The binder in this design covers a patch of loops and strands on a DUF7669 domain-containing protein from Actinomycetes. The patch mixes polar and acidic side chains with an exposed proline and a tyrosine ring.

The target sequence is: MTARDDILAAANRLANRSSDRTFTLAEVITDVRRSGRRYAESTIRTHVTSRMCANAPNHHAVTYDDLYSLGDGRYRLNRES

The binder is a nanobody, numbered sequentially along its chain rather than by an antibody scheme, and it starts as: QVQLVESGGGLVQAGGSLRLSCTASGYISSFNSLAWYRQAPGKERELVAAIMRRGNTLYADSVKGRFTISRDNTKNTVSLQMDSLKPEDTAVYYCNAIRADSATDDVRSFWGQGTQVTVSS

Modelled complex:
């Protein structure tokens, strides 16, 4: 299990609880911690806002196109399972 | 301030095609993403398609294989080709641009006024 896997699981849970299927970084951090995972907050932040975000500010830091930023601190999944 | 202007909406029969265009003030190559959203009456606005700065694209599952997003940096436009239209595609379609400053992590979202697409059965 990687940080990415745990963040995707959190994002899926959050999307399913939201009527617009969106979520914030803070919600992801809370959900990951509630599942018993002990990642540093900065690790979750870097994954959500950069490594896993298709339109991240620094496009060279993008490794995966898992998430899309809506521009107001909210995100969505690019592929829902 | 970024201005986005949509065009190409209208009434079309099911199975038909439309092409939406969005012209931006300033260079569209400076945006981290350009996107089309839609909102049908009584529903929440949803992302339909996006094209990222790197040229990769994303589509809602409901439109994959039928819709194609593209951009033309020379004409400063982003377009949505909509084929095999269905009545459930009826909505107001909005052009959206995201600009992010990597130095400050500021992210700004810009919206057009929308263009109506109506698909009759």
């Amino acid at each position: 299990m990687t940080a990415r896997d745990d963040i995707l699981a959190a994002a899926n849970r959050l999307a399913n609880r939201s009527s617009d299927r969106t979520f914030t970084l803070a919600e992801v951090i809370t959900d990951v911690r509630r599942s018993g995972r002990r990642y540093a907050e900065s690790t979750i932040r870097t994954h959500v806002t950069s490594r896993m975000c298709a339109n991240a500010p620094n496009h060279h830091a993008v490794t995966y196109d898992d998430l899309y930023s809506l521009g107001d601190g909210r995100y969505r999944l690019n592929r829902e399972s | 301030q970024v201005q986005l202007v949509e065009s190409g909406g209208g009434l079309v029969q099911a199975g038909g095609s439309l092409r939406l265009s969005c012209t931006a003030s300033g260079y569209i190559s400076s945006f981290n993403s350009l996107a089309w959203y839609r909102q049908a009456p009584g529903k929440e606005r949803e992302l339909v398609a996006a094209i990222m700065r790197r040229g990769n694209t994303l589509y809602a599952d409901s439109v994959k294989g039928r819709f194609t997003i593209s951009r033309d940096n020379t004409k400063n436009t982003v377009s949505l080709q909509m084929d095999s239209l269905k009545p459930e595609d009826t909505a107001v379609y909005y052009c959206n641009a995201i600009r992010a400053d990597s130095a400050t992590d500021d992210v700004r979202s810009f919206w057009g006024q929308g263009t109506q697409v109506t698909v009759s059965s």

All structures and binding outcomes described here are computed, not measured.

In the starting complex, the nanobody's Asn32 and Ser33, in CDR1, meet the target's Asn55 to Pro57 loop and Tyr68. CDR2 also covers Tyr68 and reaches the target's Asp65, while CDR3 lies over Pro57 and Gly71. Each step mutates the baseline, meaning the best design so far, and is compared with it.

The first step combines p.Asn32Pro in CDR1 with p.Ser109Tyr in CDR3, and scoring the pair suggests poorer binding to the target. In the baseline, Asn32 rests on the target's Asn55 and hydrogen-bonds to the backbone of Ala56 and Pro57, while Ser109 only grazes the target's Leu70 and Gly71. The variant cannot be placed reliably, so its contacts are unknown. Proline cannot donate hydrogen bonds and restricts the loop, which makes it a plausible cause, but the two effects cannot be separated. Neither mutation is kept.

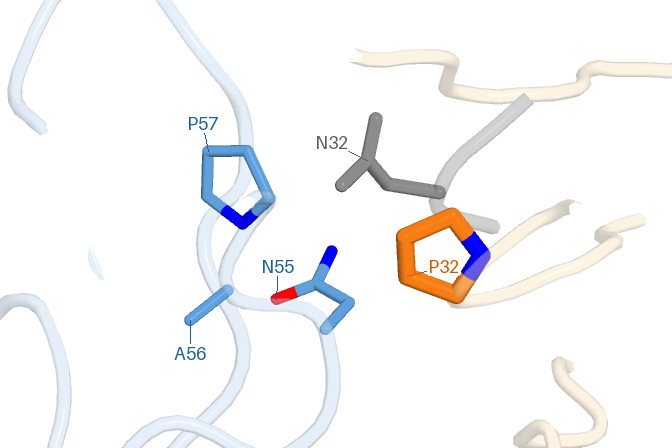
The p.Asn32Pro mutation beside the target's Asn55, Ala56 and Pro57, with the old side chain gray, the new one orange and target residues blue. Dashes in these pictures mark polar contacts in a single prediction; only those that persist from model to model count as bonds in the text.

The next step pairs p.Asn56Thr in CDR2 with p.Ser109Arg in CDR3. Should both be adopted, the target is predicted to be held more tightly. Asn56 hydrogen-bonds to the target's Asp65, whereas Thr56 packs against it. Arg109 lies against the target's Gly71, which serine scarcely reaches. Elsewhere, the binder's Leu47 gains contact with the target's Tyr68, and the binder's Arg54 leaves His59. Closer packing may explain the gain, though neither mutation can be credited alone. Both enter the baseline.

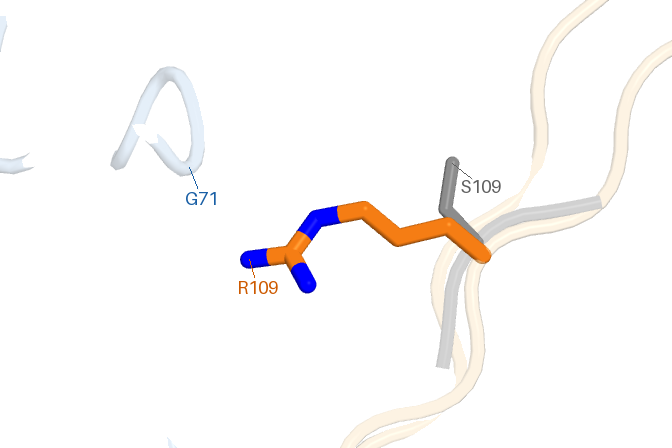
The p.Ser109Arg mutation near the target's Gly71, with the old binder laid onto the new pose.

When p.Arg54Trp is modeled in CDR2, the complex is destabilized. Arg54 forms a salt bridge with the target's Asp65, whereas tryptophan merely brushes the target's Ala54. The large, uncharged ring appears to find no surface that repays the lost charge pair. Arginine stays.

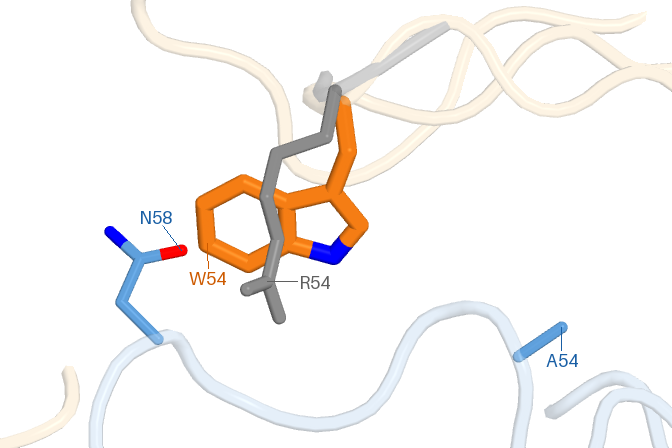
The p.Arg54Trp mutation near the target's Ala54 and Asn58, with the old binder laid onto the new pose.

At the same position, p.Arg54His makes predicted binding weaker. The salt bridge to Asp65 again disappears, and histidine, shorter and mostly neutral, makes no lasting contact. The binder's Glu44 also comes near the target's Asp20, an unfavorable meeting of negative charges. Together, the two replacements suggest that position 54 needs arginine's reach and positive charge. The baseline is unchanged.

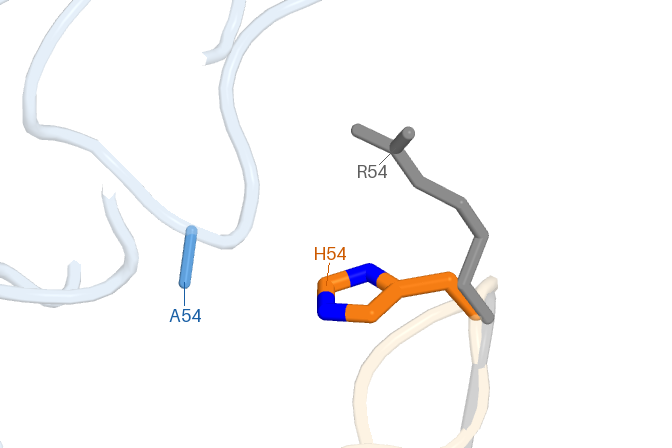
The p.Arg54His mutation near the target's Ala54, with the old binder laid onto the new pose.

Scoring p.Ala100Tyr in CDR3 suggests roughly unchanged binding. Alanine packs against the target's Pro57; tyrosine does the same and adds a hydrogen bond to the target's Ser69. The contacts do not explain why this brings no gain, although an exposed hydrogen bond often just replaces one made to water. Alanine is retained.

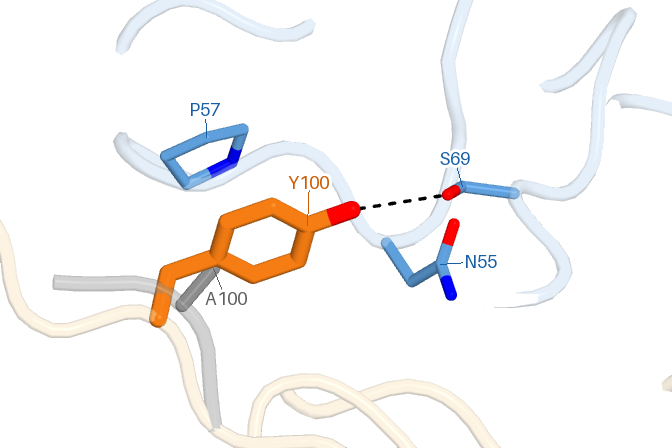
The p.Ala100Tyr mutation near the target's Asn55, Pro57 and Ser69, with the old binder laid onto the new pose.

Should p.Val107Trp be adopted in CDR3, a tighter hold on the target is expected. Val107, which touches the target's Gly71 in the starting complex, has no stable contact in the current baseline. Tryptophan spans the target's Pro57, Ser69 and Gly71. A flat aromatic ring packs well on proline and on the backbone that glycine leaves exposed, so the gain probably comes from covering surface beyond valine's reach. Trp107 joins the baseline.

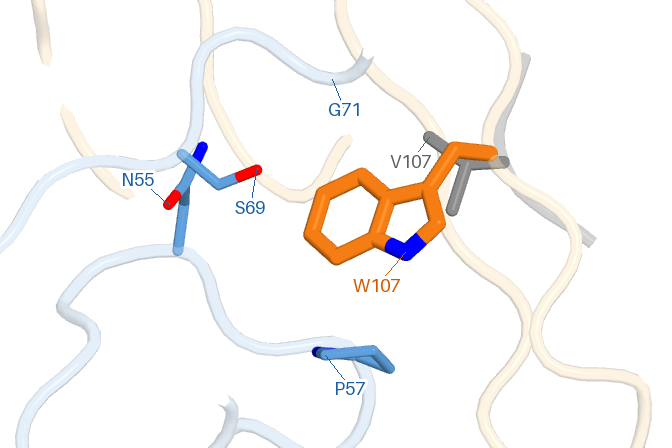
The p.Val107Trp mutation near the target's Asn55, Pro57, Ser69 and Gly71, with the old binder laid onto the new pose.

When p.Asp105Gly is modeled, also in CDR3, the complex is essentially unaffected. Neither residue makes a persistent contact with the target. Removing the charge and loosening the backbone seem to matter little here, and Asp105 remains.

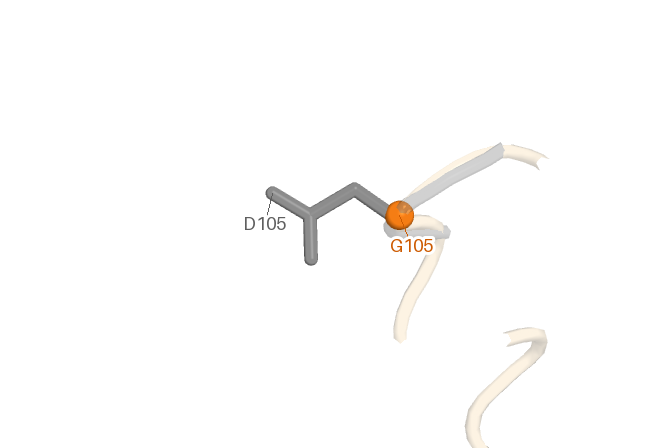
The p.Asp105Gly mutation, with no target residue close enough to be drawn.

In the same loop, p.Asp101Leu makes predicted binding little different. Aspartate and leucine alike only skim the target's Pro57. A hydrophobic side chain helps when it is buried, and this one apparently lies too far toward the edge. The mutation is not carried forward.

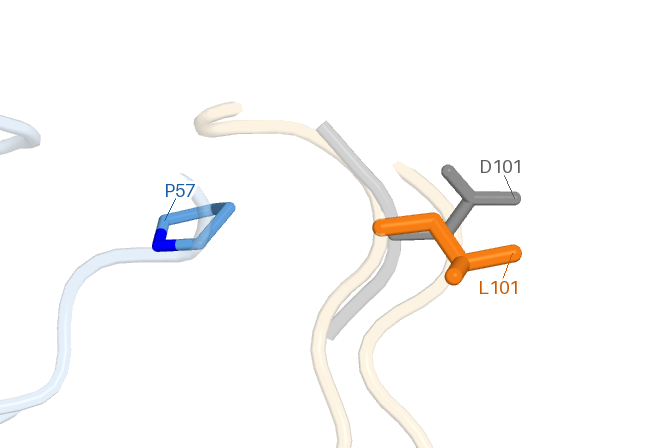
The p.Asp101Leu mutation near the target's Pro57.

Scoring p.Ser33Arg in CDR1 suggests much poorer binding. Ser33 sits against the target's Asn55 and Tyr68 and hydrogen-bonds to both, while the arginine variant yields no dependable arrangement of the complex. The likely difficulty is fitting a long, charged side chain into a space that serine already fills. The baseline keeps serine.

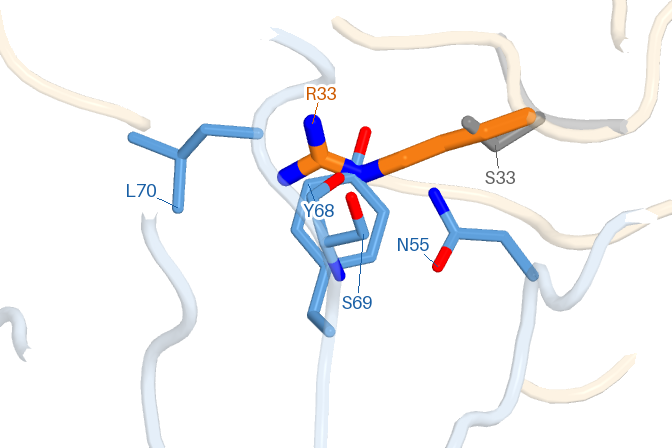
The p.Ser33Arg mutation near the target's Asn55, Tyr68, Ser69 and Leu70, with the variant laid onto the earlier design's pose.

Should p.Leu58Val be adopted at the end of CDR2, the target is predicted to be held more weakly. Leucine lies across the target's Tyr68, Arg76 and Asn78, but valine retains only Asn78. Both side chains are hydrophobic, so the loss probably reflects length: valine falls short of the tyrosine ring and the arginine side chain. Leu58 stays.

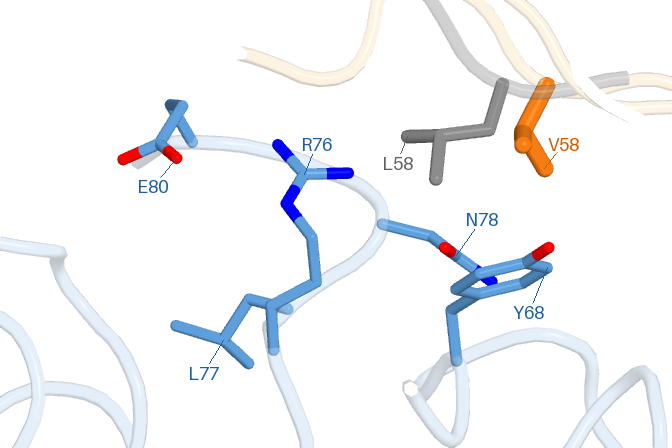
The p.Leu58Val mutation near the target's Tyr68, Arg76, Leu77, Asn78 and Glu80.

When p.Thr56Ser is modeled in CDR2, the complex is about as stable as before. In the current baseline, Thr56 both packs against the target's Asp65 and hydrogen-bonds to it. Serine keeps the hydrogen bond and gives up the packing, which suggests that threonine's methyl group contributes little. With nothing gained, threonine is retained.

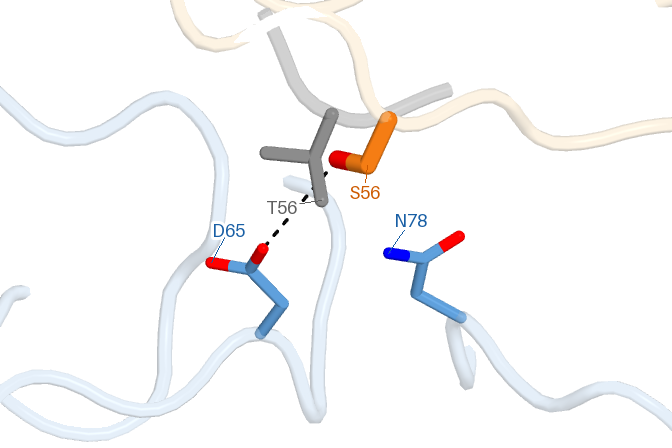
The p.Thr56Ser mutation near the target's Asp65 and Asn78.

Back in CDR1, p.Ser33Gly makes predicted binding much stronger. Glycine gives up serine's hydrogen bonds to the target's Asn55 and Tyr68 and hardly touches either residue. Its neighbors, however, gain contacts: the binder's Asn32 hydrogen-bonds to the backbone of Asn55, Trp107 packs on Asn55, and Met52 reaches the target's Asn78. The binder's Leu47 loses Tyr68, and Arg109 loses a salt bridge that it makes with the target's Asp72 in the baseline.

A reasonable inference is that even serine crowds this spot, and that removing it lets the surrounding loops settle onto the target. This also fits the result with arginine. A side chain can thus make hydrogen bonds and still cost more than it contributes. Gly33 enters the baseline.

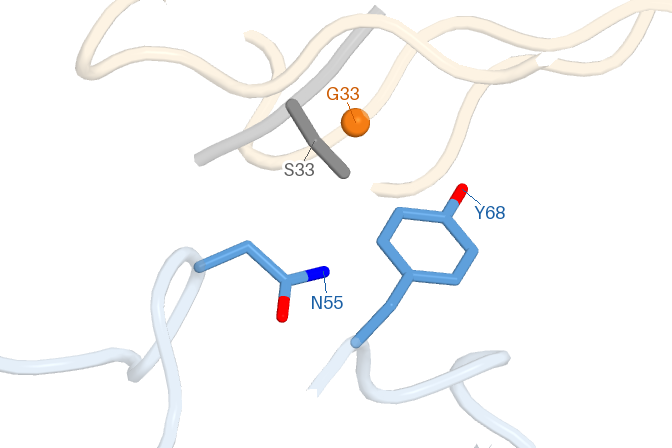
The p.Ser33Gly mutation near the target's Asn55 and Tyr68.

The next step joins p.Leu58Phe in CDR2 with p.Ala100Arg in CDR3, and scoring them suggests far poorer binding. Leu58 ordinarily packs on the target's Tyr68, Arg76 and Asn78, and Ala100 on Pro57, but the variant has no trustworthy docked position. The rigid phenyl ring may not fit leucine's place, or arginine's charge may be unwelcome where tyrosine is tolerated. Neither can be singled out, and both are discarded.

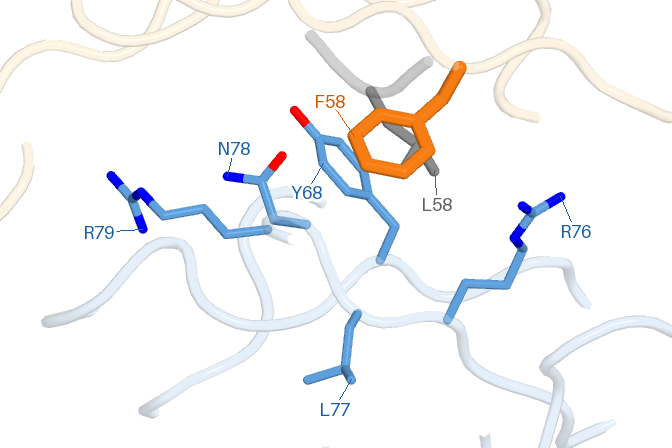
The p.Leu58Phe mutation near the target's Tyr68, Arg76, Leu77, Asn78 and Arg79.

Should p.Ile98Asn be adopted near the base of CDR3, a far weaker hold on the target is expected. Ile98 makes a hydrophobic contact with the target's Leu70, and with asparagine the complex cannot be modeled with confidence. A polar amide is a poor partner for leucine, and it may also support the CDR3 loop less well. Isoleucine remains.

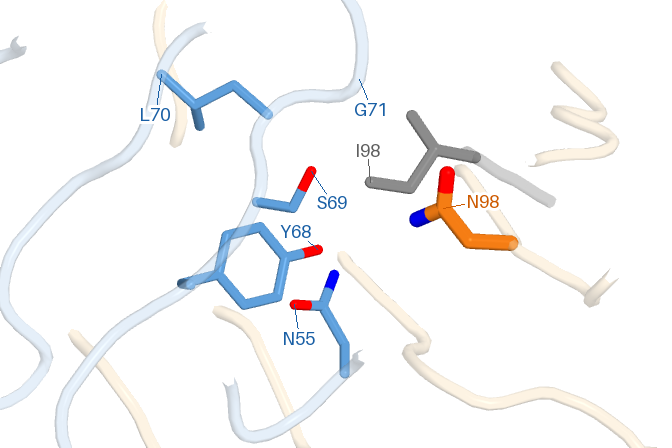
The p.Ile98Asn mutation near the target's Asn55, Tyr68, Ser69, Leu70 and Gly71.

When p.Ala50Trp and p.Thr56Tyr are modeled together in CDR2, the complex is greatly destabilized. Ala50 lies against the target's Tyr68, while Thr56 hydrogen-bonds to Asp65 and packs on it and Asn78. No convincing placement emerges for the variant. Both mutations put large rings where small residues already meet the target, so crowding is likely, though the share of each is unknown. Neither is kept.

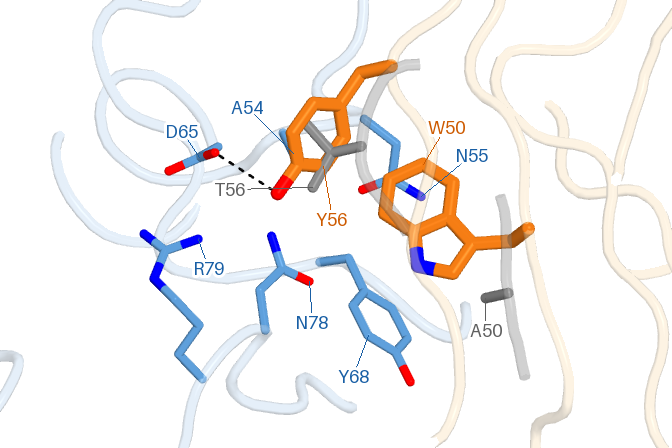
The p.Thr56Tyr and p.Ala50Trp mutations near the target's Ala54, Asn55, Asp65, Tyr68, Asn78 and Arg79.

On its own, p.Thr56Arg makes predicted binding much weaker. Arg56 still packs on the target's Asp65 and Asn78, and it replaces threonine's hydrogen bond with a salt bridge to Asp65. But the binder's Arg54 loses its own salt bridge to that residue, along with its contact with the target's Val62. A new hydrogen bond from the binder's Arg53 to Asn58 and a restored salt bridge from Arg109 to Asp72 do not compensate. The two arginines appear to compete for one carboxylate, so the newcomer displaces an established interaction. Thr56 stays.

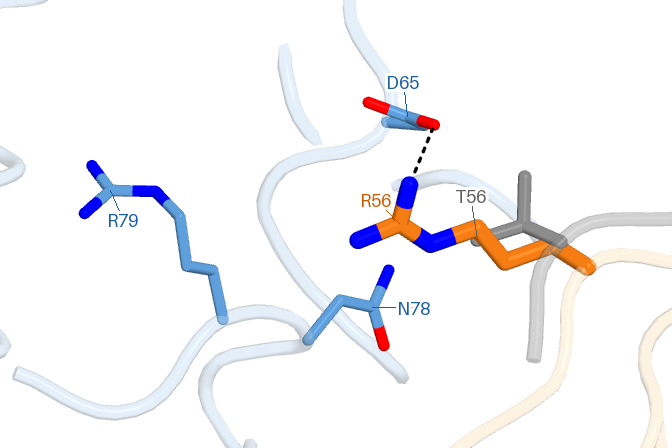
The p.Thr56Arg mutation near the target's Asp65, Asn78 and Arg79.

The best design overall carries p.Ser33Gly, p.Asn56Thr, p.Val107Trp and p.Ser109Arg. It is predicted to bind far better than the starting nanobody, with a confidently modeled interface.

Its sequence is: QVQLVESGGGLVQAGGSLRLSCTASGYISSFNGLAWYRQAPGKERELVAAIMRRGTTLYADSVKGRFTISRDNTKNTVSLQMDSLKPEDTAVYYCNAIRADSATDDWRRFWGQGTQVTVSS

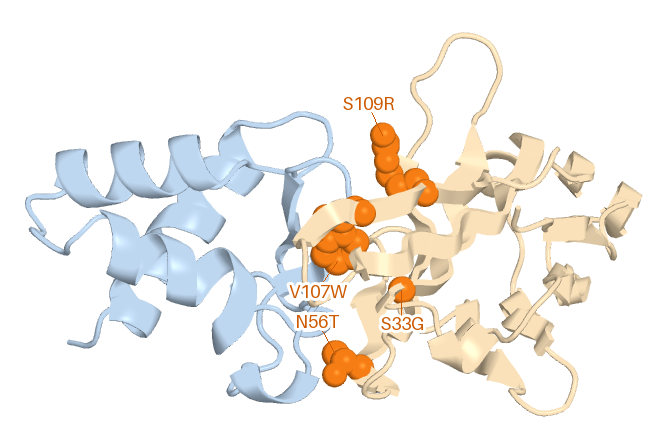
The whole final complex, with the target pale blue, the binder pale orange and the side chains that differ from the start shown as orange spheres.

Against this target, the predictions favor a binder that leaves room for the target's Asn55 and Tyr68 and packs closely around them. Binder position 33 does best as glycine, with Asn32 beside it bonding to the target's loop backbone. Ala50, Met52 and Leu58 cover Tyr68, and position 58 appears to need leucine's length. In CDR3, the favored residues are a hydrophobic Ile98 against the target's Leu70 and a broad aromatic Trp107 over Pro57, Ser69 and Gly71. Arg109 rests on Gly71 and Asp72, though its separate contribution is untested. The target's Asp65 is best met by arginine at position 54 and a small hydroxyl-bearing residue at 56.

The predictions argue against bulk at position 33, rings in place of Arg54, a competing arginine at 56 and a polar residue at 98. Proline at 32, tryptophan at 50, tyrosine at 56 or 109, phenylalanine at 58 and arginine at 100 are suspect only as members of pairs. Positions 101 and 105 appear tolerant, but the mutations tried there offer no predicted gain.